# Reshaping a nanobody against DsrE

The starting design is a 122-residue nanobody, modelled against the side of the sulfur reduction protein DsrE from Pseudomonadota.

Target sequence: MSKLAVVLLSDMKESVKVEMAMRFALVAQQEKLLDDLRFYFFGPGVRVPGQILESGSELEKVLQQLLNSGMTTVACVYNARQMGEAEHLQKAEIEARAIGPELTRLVADGYQVMTF

Starting nanobody: QVQLVESGGGLVQPGGSLRLSCAASGFTISDARMGWYRQAPGKQRELVARFRTGSTPYYADSVKGRFTISGDNAKNTVYLQMNSLKPEDTAVYYCNALVFRDTEDGLSVEYWGQGTQVTVSS

In silico complex, binder last:
Amino acid sequence: MSKLAVVLLSDMKESVKVEMAMRFALVAQQEKLLDDLRFYFFGPGVRVPGQILESGSELEKVLQQLLNSGMTTVACVYNARQMGEAEHLQKAEIEARAIGPELTRLVADGYQVMTF
Amino acid sequence: QVQLVESGGGLVQPGGSLRLSCAASGFTISDARMGWYRQAPGKQRELVARFRTGSTPYYADSVKGRFTISGDNAKNTVYLQMNSLKPEDTAVYYCNALVFRDTEDGLSVEYWGQGTQVTVSS
């Protein structure tokens, strides 16, 4: 049983990490080797949807592929409010909730965690 | 209390049609992004279709042109019309709602129905 949580901690100041997190998650889904795969925007990573969609970044297509992939995709609501990103996340239709306790439960349930 | 109740699943021959319904309560479907997912045994759940009232629906490539998602705001119900069904469409189909909220514990919250079985067999 192989279960993975991809956690994006970087924002667009580290755009290569952002790109790799999203593209890796999409490739991992297409390989169909995992029993579950989840994507989290955490810490500074909660800025990414707003940064991509407002700037017209070339990563907009990759973000839309991720959001349309059916993968569980969640942003930390507390970081989003702290950083003023709540409206961007709502406009992007990204679920926002508390992530810290959830990640702890996933690790207890045998998820591997990869951070970018 | 949010609830999503699917219906309309069943057994159908290849090439046949089914219409799934998802009756929503505890929120208004126009305040949510509504969707259908499916899960075959031993496989990951996958997105089939979704829409938000007033927006162009999204469809997975595997169902484009065959499936149609729609909503009836008066009945607070979302539908999935499934035409030209194939054996690979066999799965449990789940209604999903991303309900837009602004509460201390969450901004947008996702809810799932219990699922309805669709079996396409020759």
């Amino acid at each position: 049983m192989s279960k993975l949580a991809v956690v994006l901690l970087s924002d667009m100041k580290e755009s290569v990490k952002v790109e790799m997190a999203m593209r890796f998650a999409l490739v991992a889904q297409q390989e169909k080797l995992l029993d579950d795969l989840r994507f989290y925007f955490f810490g500074p990573g909660v800025r990414v949807p707003g940064q991509i969609l407002e700037s017209g970044s070339e990563l907009e297509k990759v973000l839309q592929q991720l959001l349309n992939s059916g993968m569980t995709t969640v942003a930390c609501v507390y970081n989003a409010r702290q950083m003023g990103e709540a409206e961007h996340l709502q406009k992007a239709e990204i679920e926002a909730r508390a992530i810290g306790p959830e990640l702890t439960r996933l690790v207890a349930d045998g998820y591997q965690v990869m951070t970018f | 209390q949010v609830q999503l109740v699917e219906s309309g699943g069943g057994l159908v021959q290849p090439g046949g049609s089914l219409r799934l319904s998802c009756a929503a309560s505890g929120f208004t479907i126009s305040d949510a992004r509504m969707g259908w997912y499916r899960q075959a045994p031993g496989k990951q759940r996958e997105l089939v279709a979704r829409f938000r009232t007033g927006s162009t629906p999204y469809y997975a490539d595997s169902v484009k042109g065959r499936f149609t998602i729609s909503g009836d705001n008066a009945k607070n119900t979302v539908y999935l019309q499934m035409n030209s069904l194939k054996p690979e469409d066999t799965a449990v189909y789940y209604c999903n709602a991303l309900v837009f909220r602004d509460t201390e514990d969450g901004l947008s919250v996702e809810y799932w129905g219990q699922g309805t079985q669709v079996t396409v067999s020759s």

Numbering runs sequentially along each chain, without an antibody scheme. The binder's CDR3 loop lies along target residues 93 to 96, pairs backbones with the target's Ala96 and reaches its Arg81. Binder Arg33 and Arg52 form salt bridges with target Glu93, while CDR2 and the framework meet target Asn68 and Gly70.

All structures and binding changes here are computed, and none has been checked by measurement. Each trial swaps binder residues in the working design, the best so far, which is replaced only when a variant comes out ahead.

## 1. What does p.Phe100Trp do?

Phe100, in CDR3, packs against the target's Glu93. With tryptophan, predicted binding is weaker, and the swap is dropped. No reliable pose emerges, so the cause is uncertain; the larger ring may be awkward in the loop as it stands.

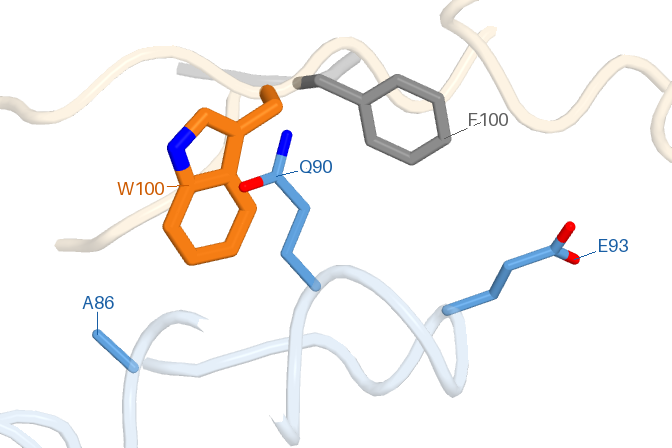
The p.Phe100Trp swap near target Ala86, Gln90 and Glu93, with the old side chain gray, the new one orange and target residues blue. Here and below, any dashes link polar atoms that lie close in one sampled model; some don't hold up in repeat predictions, and the text doesn't count them.

## 2. How does p.Leu107Asp fare?

Leu107, in CDR3, rests on target Val77, Ala86 and Ala96 and pairs backbones with Ala96. The variant falls far behind in the prediction and has no dependable pose. In this version of the loop, leucine probably supplies nonpolar packing that a charged aspartate cannot.

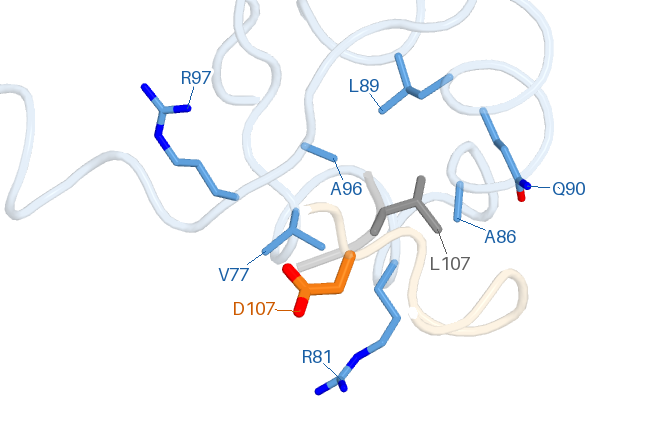
The p.Leu107Asp swap among target Val77, Ala86, Ala96 and Arg97.

## 3. What follows from p.Asp105Thr?

Asp105, in CDR3, only grazes target Arg97 and Ala98. Predicted binding is stronger, and this becomes the working design.

Thr105 packs against target Arg81, which loses its bonds to binder Asp102 and Thr103. Binder Leu107 trades target Ala86 for Arg97, and the Ser108 side chain gains hydrogen bonds to the target backbone at Ile94 and Ala96. The benefit may come from the whole loop resettling.

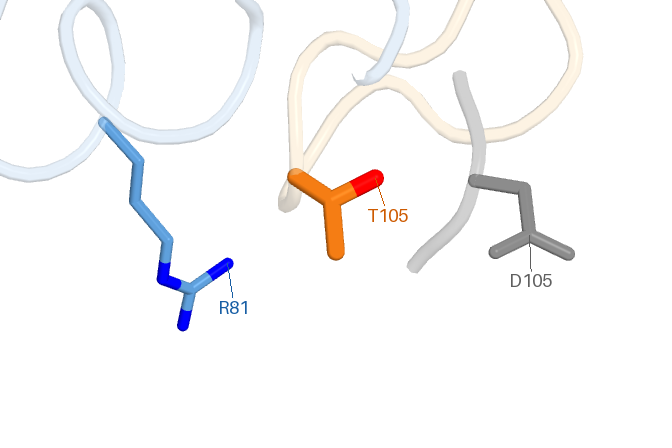
The p.Asp105Thr swap beside target Arg81, with the two designs superimposed.

## 4. What about p.Leu98Tyr with p.Ser108Thr?

In CDR3, Leu98 lies against target Glu93 and Glu95, while Ser108 bonds to the backbone of target Ile94 and Ala96. Together the swaps make predicted binding much weaker. No trustworthy pose results. Both add bulk where the chains meet closely, but neither can be singled out.

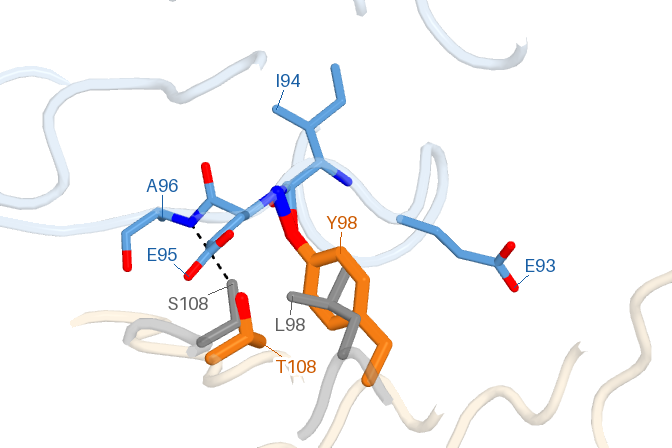
The p.Leu98Tyr and p.Ser108Thr swaps along target residues Glu93 to Ala96.

## 5. How do p.Thr105Tyr, p.Ser108Ala and p.Val109Ile combine?

Thr105 contacts target Arg81, Ser108 holds the target backbone, and Val109 brushes target Glu95. This set comes out far behind in the prediction, with its placement unresolved. Alanine lacks serine's hydrogen-bonding hydroxyl, a plausible cost, though the other swaps may contribute.

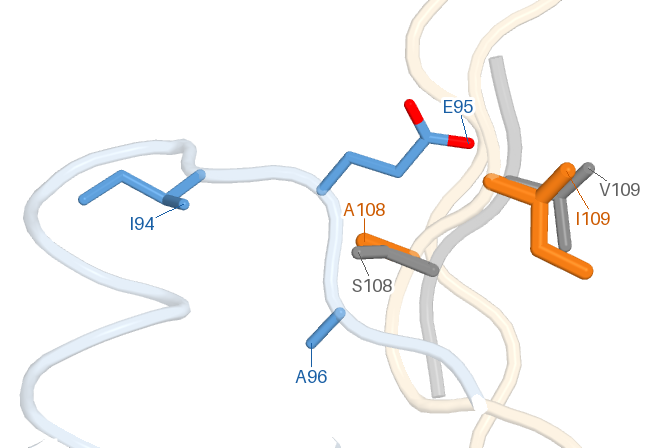
The p.Ser108Ala and p.Val109Ile swaps near target Ile94, Glu95 and Ala96.

## 6. What comes of p.Tyr58Lys, p.Phe100Tyr and p.Ser108Thr?

Tyr58, in CDR2, leans on target Asn68, Phe100 on target Gln90 and Glu93, and Ser108 bonds to the target backbone. Predicted binding is weaker, so the working design stays.

Thr108 keeps serine's hydrogen bonds, but Lys58 and Tyr100 make only faint contact. Target Glu93 gains a salt bridge from binder Arg50 and loses the one from Arg52. Looser packing at 58 and 100 may explain the decline.

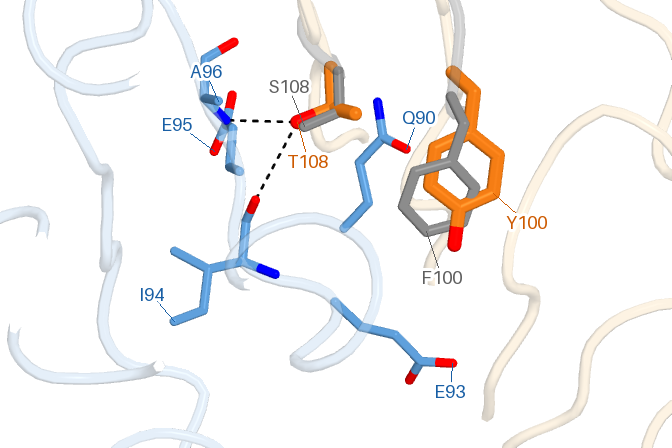
The p.Ser108Thr and p.Phe100Tyr swaps near target Gln90 and Glu93 to Ala96.

## 7. Where do p.Phe100His, p.Ser108Tyr and p.Val109His lead?

These CDR3 positions respectively meet target Gln90 and Glu93, the backbone around target Ala96 and, lightly, target Glu95. The prediction puts the variant far behind. It cannot be placed reliably; a tyrosine ring at 108 may obstruct backbone pairing, although that swap is not isolated.

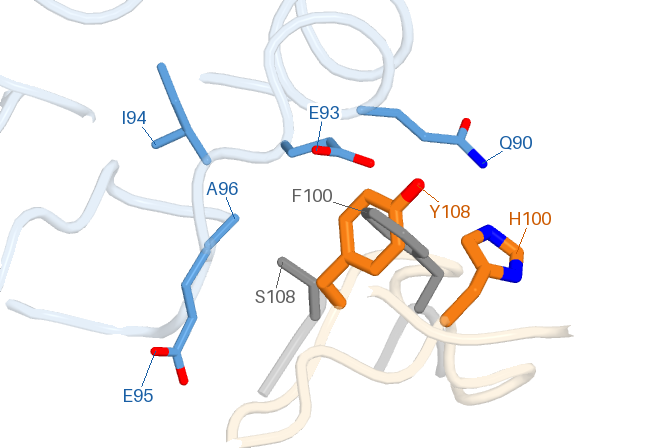
The p.Ser108Tyr and p.Phe100His swaps near target Gln90 and Glu93 to Ala96.

## 8. What happens with p.Arg50Thr, p.Arg52Tyr and p.Ser108Arg?

In CDR2, Arg50 hydrogen-bonds to target Asn68 and the Leu67 backbone, and Arg52 pairs with target Glu93. Ser108 grips the target backbone. Predicted binding is far weaker, and no convincing pose remains. Removing positive charge near Glu93 and crowding position 108 could each be responsible.

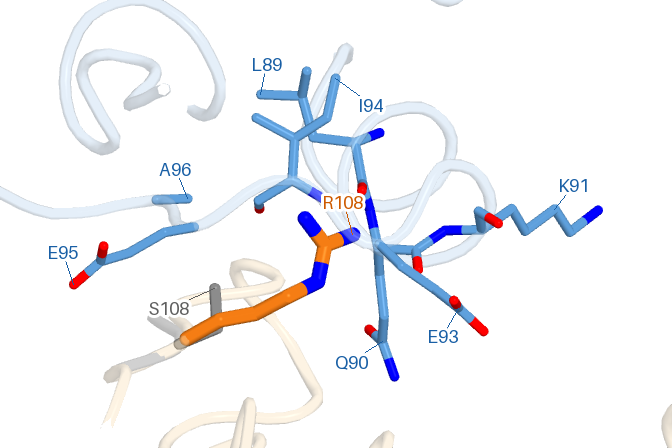
The p.Ser108Arg swap, with the designs superimposed, near target Leu89 to Lys91 and Glu93 to Ala96.

## 9. What is the effect of p.Tyr58Phe, p.Phe100Trp and p.Val109Arg?

Tyr58 sits against target Asn68, Phe100 against target Gln90 and Glu93, and Val109 skims target Glu95. The combination comes out ahead in the prediction and becomes the working design.

Phe58 and Trp100 keep their predecessors' partners. Arg109 approaches the like-charged target Arg97, and Ser108 loses its bond to target Ile94, so the contacts do not explain the gain. Tryptophan fell behind in trial 1, suggesting that its effect depends on its surroundings.

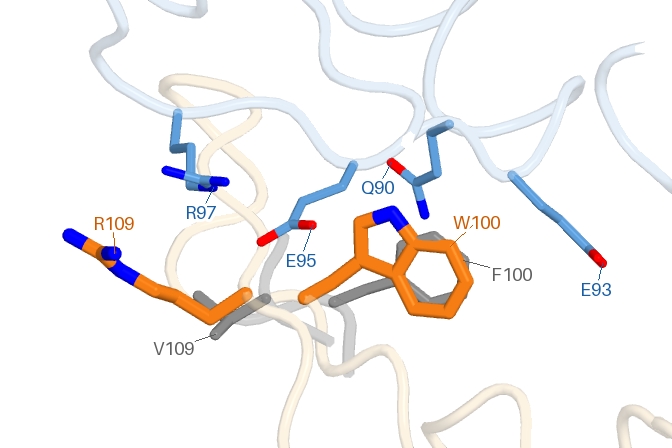
The p.Phe100Trp and p.Val109Arg swaps near target Gln90, Glu93, Glu95 and Arg97.

## 10. How do p.Trp100Phe, p.Thr105Tyr and p.Arg109Val fare?

Trp100 covers target Gln90 and Glu93, Thr105 now lightly touches target Val77, Arg81 and Ala86, and Arg109 lies near target Arg97. Predicted binding is much weaker, with no settled pose. The swaps at 100 and 109 restore previously workable residues, so suspicion falls on bulky Tyr105, also present in trial 5.

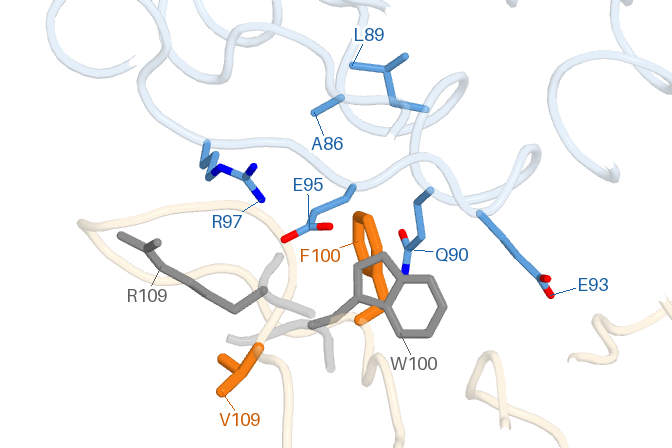
The p.Trp100Phe and p.Arg109Val swaps near target Gln90, Glu93, Glu95 and Arg97.

## 11. What does p.Arg109Lys change?

Arg109 sits close to the target's positively charged Arg97. Lysine comes out behind in the prediction and is not kept. It just grazes target Glu95, while binder Arg52 gains a bond to the target's Gln90 backbone. Since both residues are positive, arginine's broad, flat tip may matter more than charge alone.

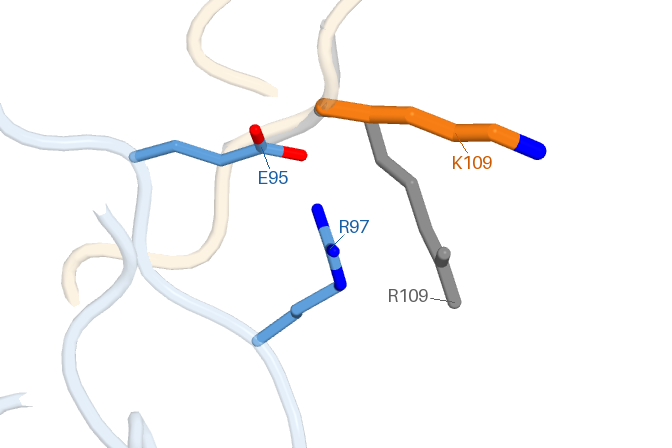
The p.Arg109Lys swap near target Glu95 and Arg97.

## 12. What about p.Ser108Arg with p.Glu110Tyr?

Ser108 bonds to target Ala96 through both backbone and side chain. Glu110 makes a backbone hydrogen bond to target Glu95, whose negative charge it shares. The pair lands far behind in the prediction, without a credible pose. Crowding at 108 is again plausible, but tyrosine's part is unknown.

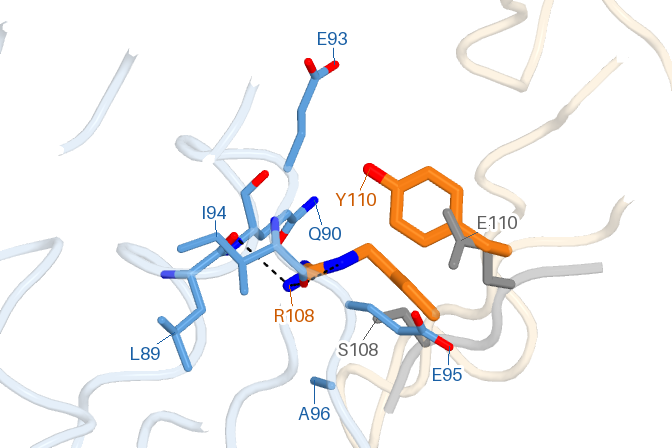
The p.Ser108Arg and p.Glu110Tyr swaps near target Gln90 and Glu93 to Ala96.

## 13. What does p.Ser108Leu do alone?

Ser108 hydrogen-bonds to the backbone of target Ala96. Leucine makes predicted binding far weaker and leaves the pose undetermined. This isolated swap suggests that the site needs a small side chain with a hydroxyl, consistent with threonine retaining the bonds in trial 6.

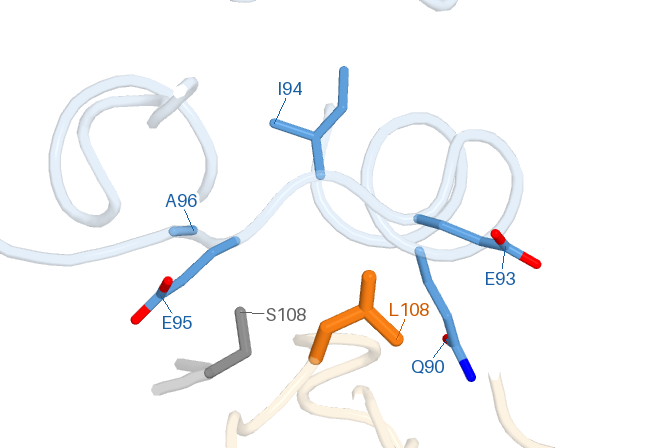
The p.Ser108Leu swap near target Ile94, Glu95 and Ala96.

## 14. How does p.Arg50Leu fare?

Arg50 reaches target Asn68 and the Leu67 backbone with hydrogen bonds. In the prediction, leucine comes out far behind. No firm pose is found, probably because a nonpolar side chain offers neither those bonds nor a positive charge.

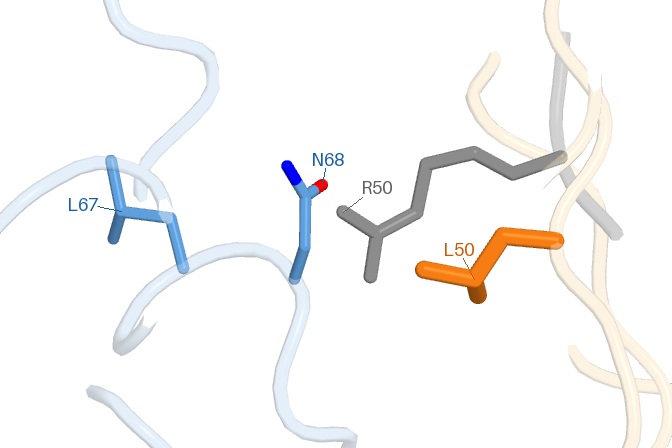
The p.Arg50Leu swap beside target Leu67 and Asn68.

## 15. What follows from p.Leu107Asp with p.Glu110Gln?

Leu107 now packs only against target Arg97, and Glu110 still sits near the negative target Glu95. Predicted binding is stronger, and both swaps enter the working design.

Gln110 keeps the backbone bond and packs on Glu95, presumably relieved of charge repulsion. Asp107 makes only light contacts, including target Arg97. Elsewhere some hydrogen bonds go, but binder Arg50 gains a salt bridge to target Glu93, Arg109 packs on Arg97, and Gly42 bonds to target Lys32. Aspartate may be tolerated, unlike in trial 2, because leucine had already left its nonpolar patch. Neither swap can claim the gain alone.

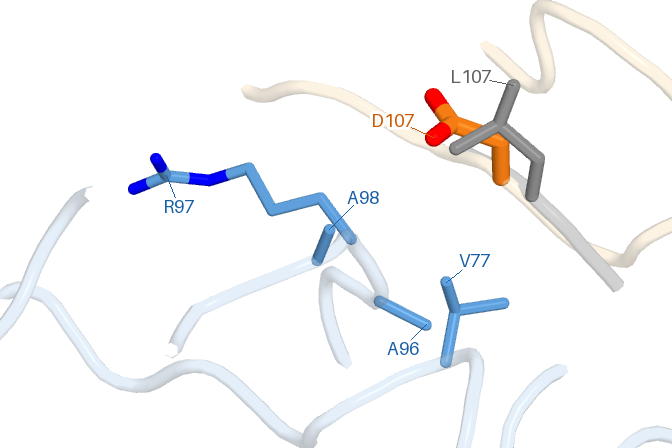
The p.Leu107Asp swap near target Val77, Ala96, Arg97 and Ala98.

## 16. What is the effect of p.Thr103Leu?

Thr103, in CDR3, has no lasting contact with the target. Predicted binding is essentially unchanged, so threonine stays. Leucine merely brushes target Gln90, suggesting that this position now contributes little.

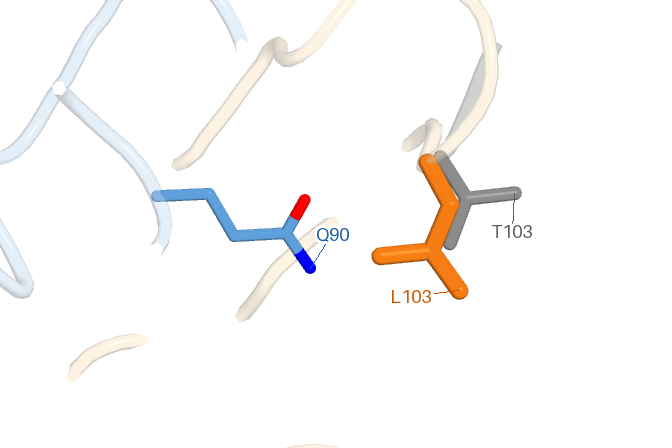
The p.Thr103Leu swap near target Gln90.

## 17. How do p.Leu98Phe, p.Thr105Asp and p.Arg109Thr combine?

Leu98 rests on target Glu93 and Glu95, Thr105 on target Arg81, and Arg109 on target Arg97. The variant trails far behind in the prediction and cannot be positioned with confidence. Reversing trial 3, adding a ring at 98 and shortening 109 could all contribute.

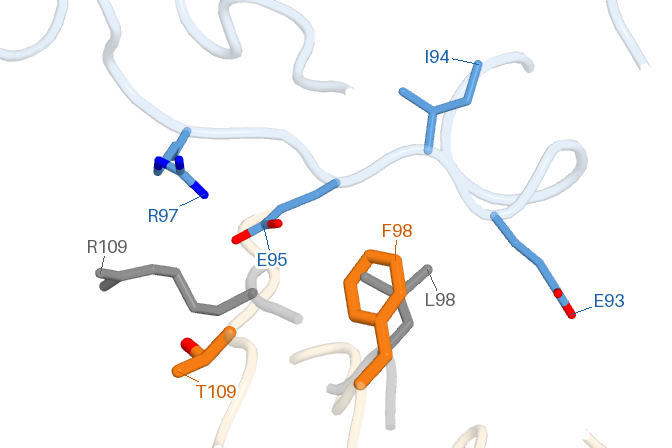
The p.Leu98Phe and p.Arg109Thr swaps near target Glu93, Ile94, Glu95 and Arg97.

## 18. What happens with p.Arg50Glu?

Arg50 hydrogen-bonds to target Asn68 and forms a salt bridge with target Glu93. With glutamate, predicted binding is much weaker. Both interactions vanish and Glu50 sits near Glu93, a likely repulsion that a new backbone bond between binder Leu47 and Asn68 does not offset.

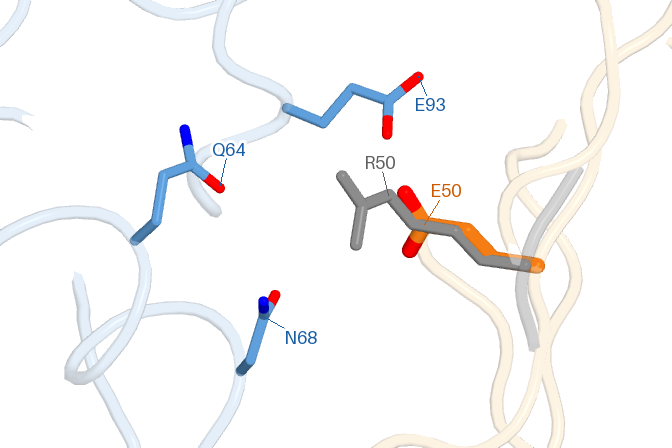
The p.Arg50Glu swap near target Gln64, Asn68 and Glu93.

## 19. What comes of p.Arg50Lys, p.Thr53Asn and p.Ser55Arg?

In CDR2, Arg50 engages target Asn68 and Glu93, while Thr53 and Ser55 make no stable target contact. These swaps come out ahead in the prediction and are kept.

Lys50 retains the Glu93 salt bridge but releases Asn68, which now pairs backbones with binder Leu47. Arg55 also bridges to Glu93, packs on target Lys91 and bonds to its backbone. Asn53 stays clear of the target. The added positive charge is a plausible cause, though no swap is tested separately.

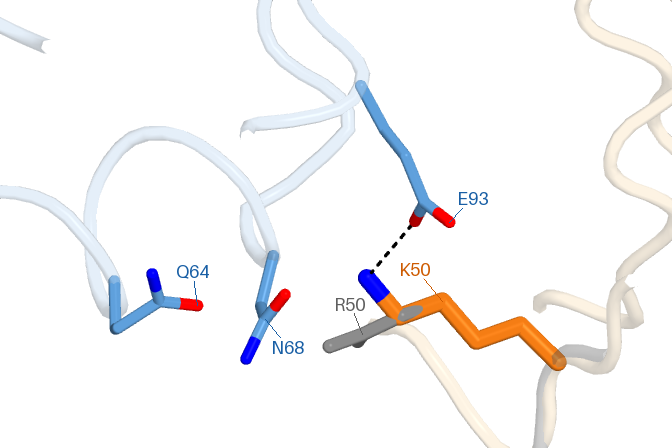
The p.Arg50Lys swap near target Gln64, Asn68 and Glu93.

## What this target wants from a binder

The design from trial 19 is the best overall, with a confidently modelled interface and far stronger predicted binding than the start. It carries p.Arg50Lys, p.Thr53Asn, p.Ser55Arg, p.Tyr58Phe, p.Phe100Trp, p.Asp105Thr, p.Leu107Asp, p.Val109Arg and p.Glu110Gln.

Final nanobody: QVQLVESGGGLVQPGGSLRLSCAASGFTISDARMGWYRQAPGKQRELVAKFRNGRTPFYADSVKGRFTISGDNAKNTVYLQMNSLKPEDTAVYYCNALVWRDTETGDSRQYWGQGTQVTVSS

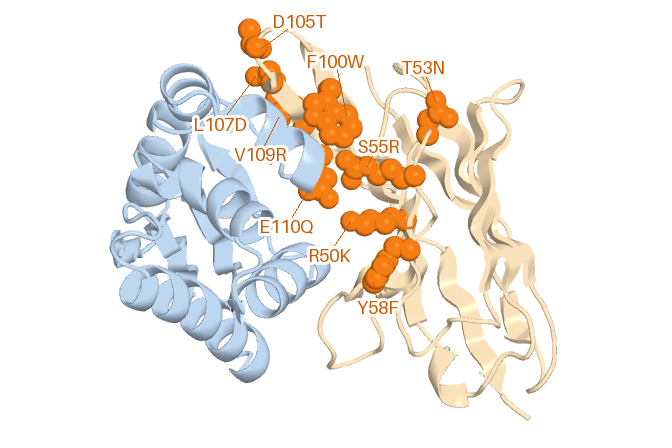
The final complex, with the target pale blue, the binder pale orange and side chains that differ from the start as orange spheres.

The predictions favor positive side chains around target Glu93, supplied by binder positions 33, 50, 52 and 55. They also favor a CDR3 held against the target's backbone, with a small serine at 108 bonding to target Ala96 and neutral glutamine at 110 beside target Glu95.

The preferred packing puts binder Leu98 on target Glu93 and Glu95, Trp100 on Gln90, Thr105 on Arg81 and Arg109 on Arg97. Binder framework residues Tyr37, Gly42, Gln44 and Leu47 add contacts with target Gly70, Lys32, Gln29 and Asn68, respectively.

The predictions argue against acidic or nonpolar residues at binder position 50 and bulk at 108. Rings at 98 and 105 also look unfavorable, though they appear only alongside other swaps. Tryptophan at 100 and aspartate at 107 are favored only in combination, so each should be judged within the loop that carries it.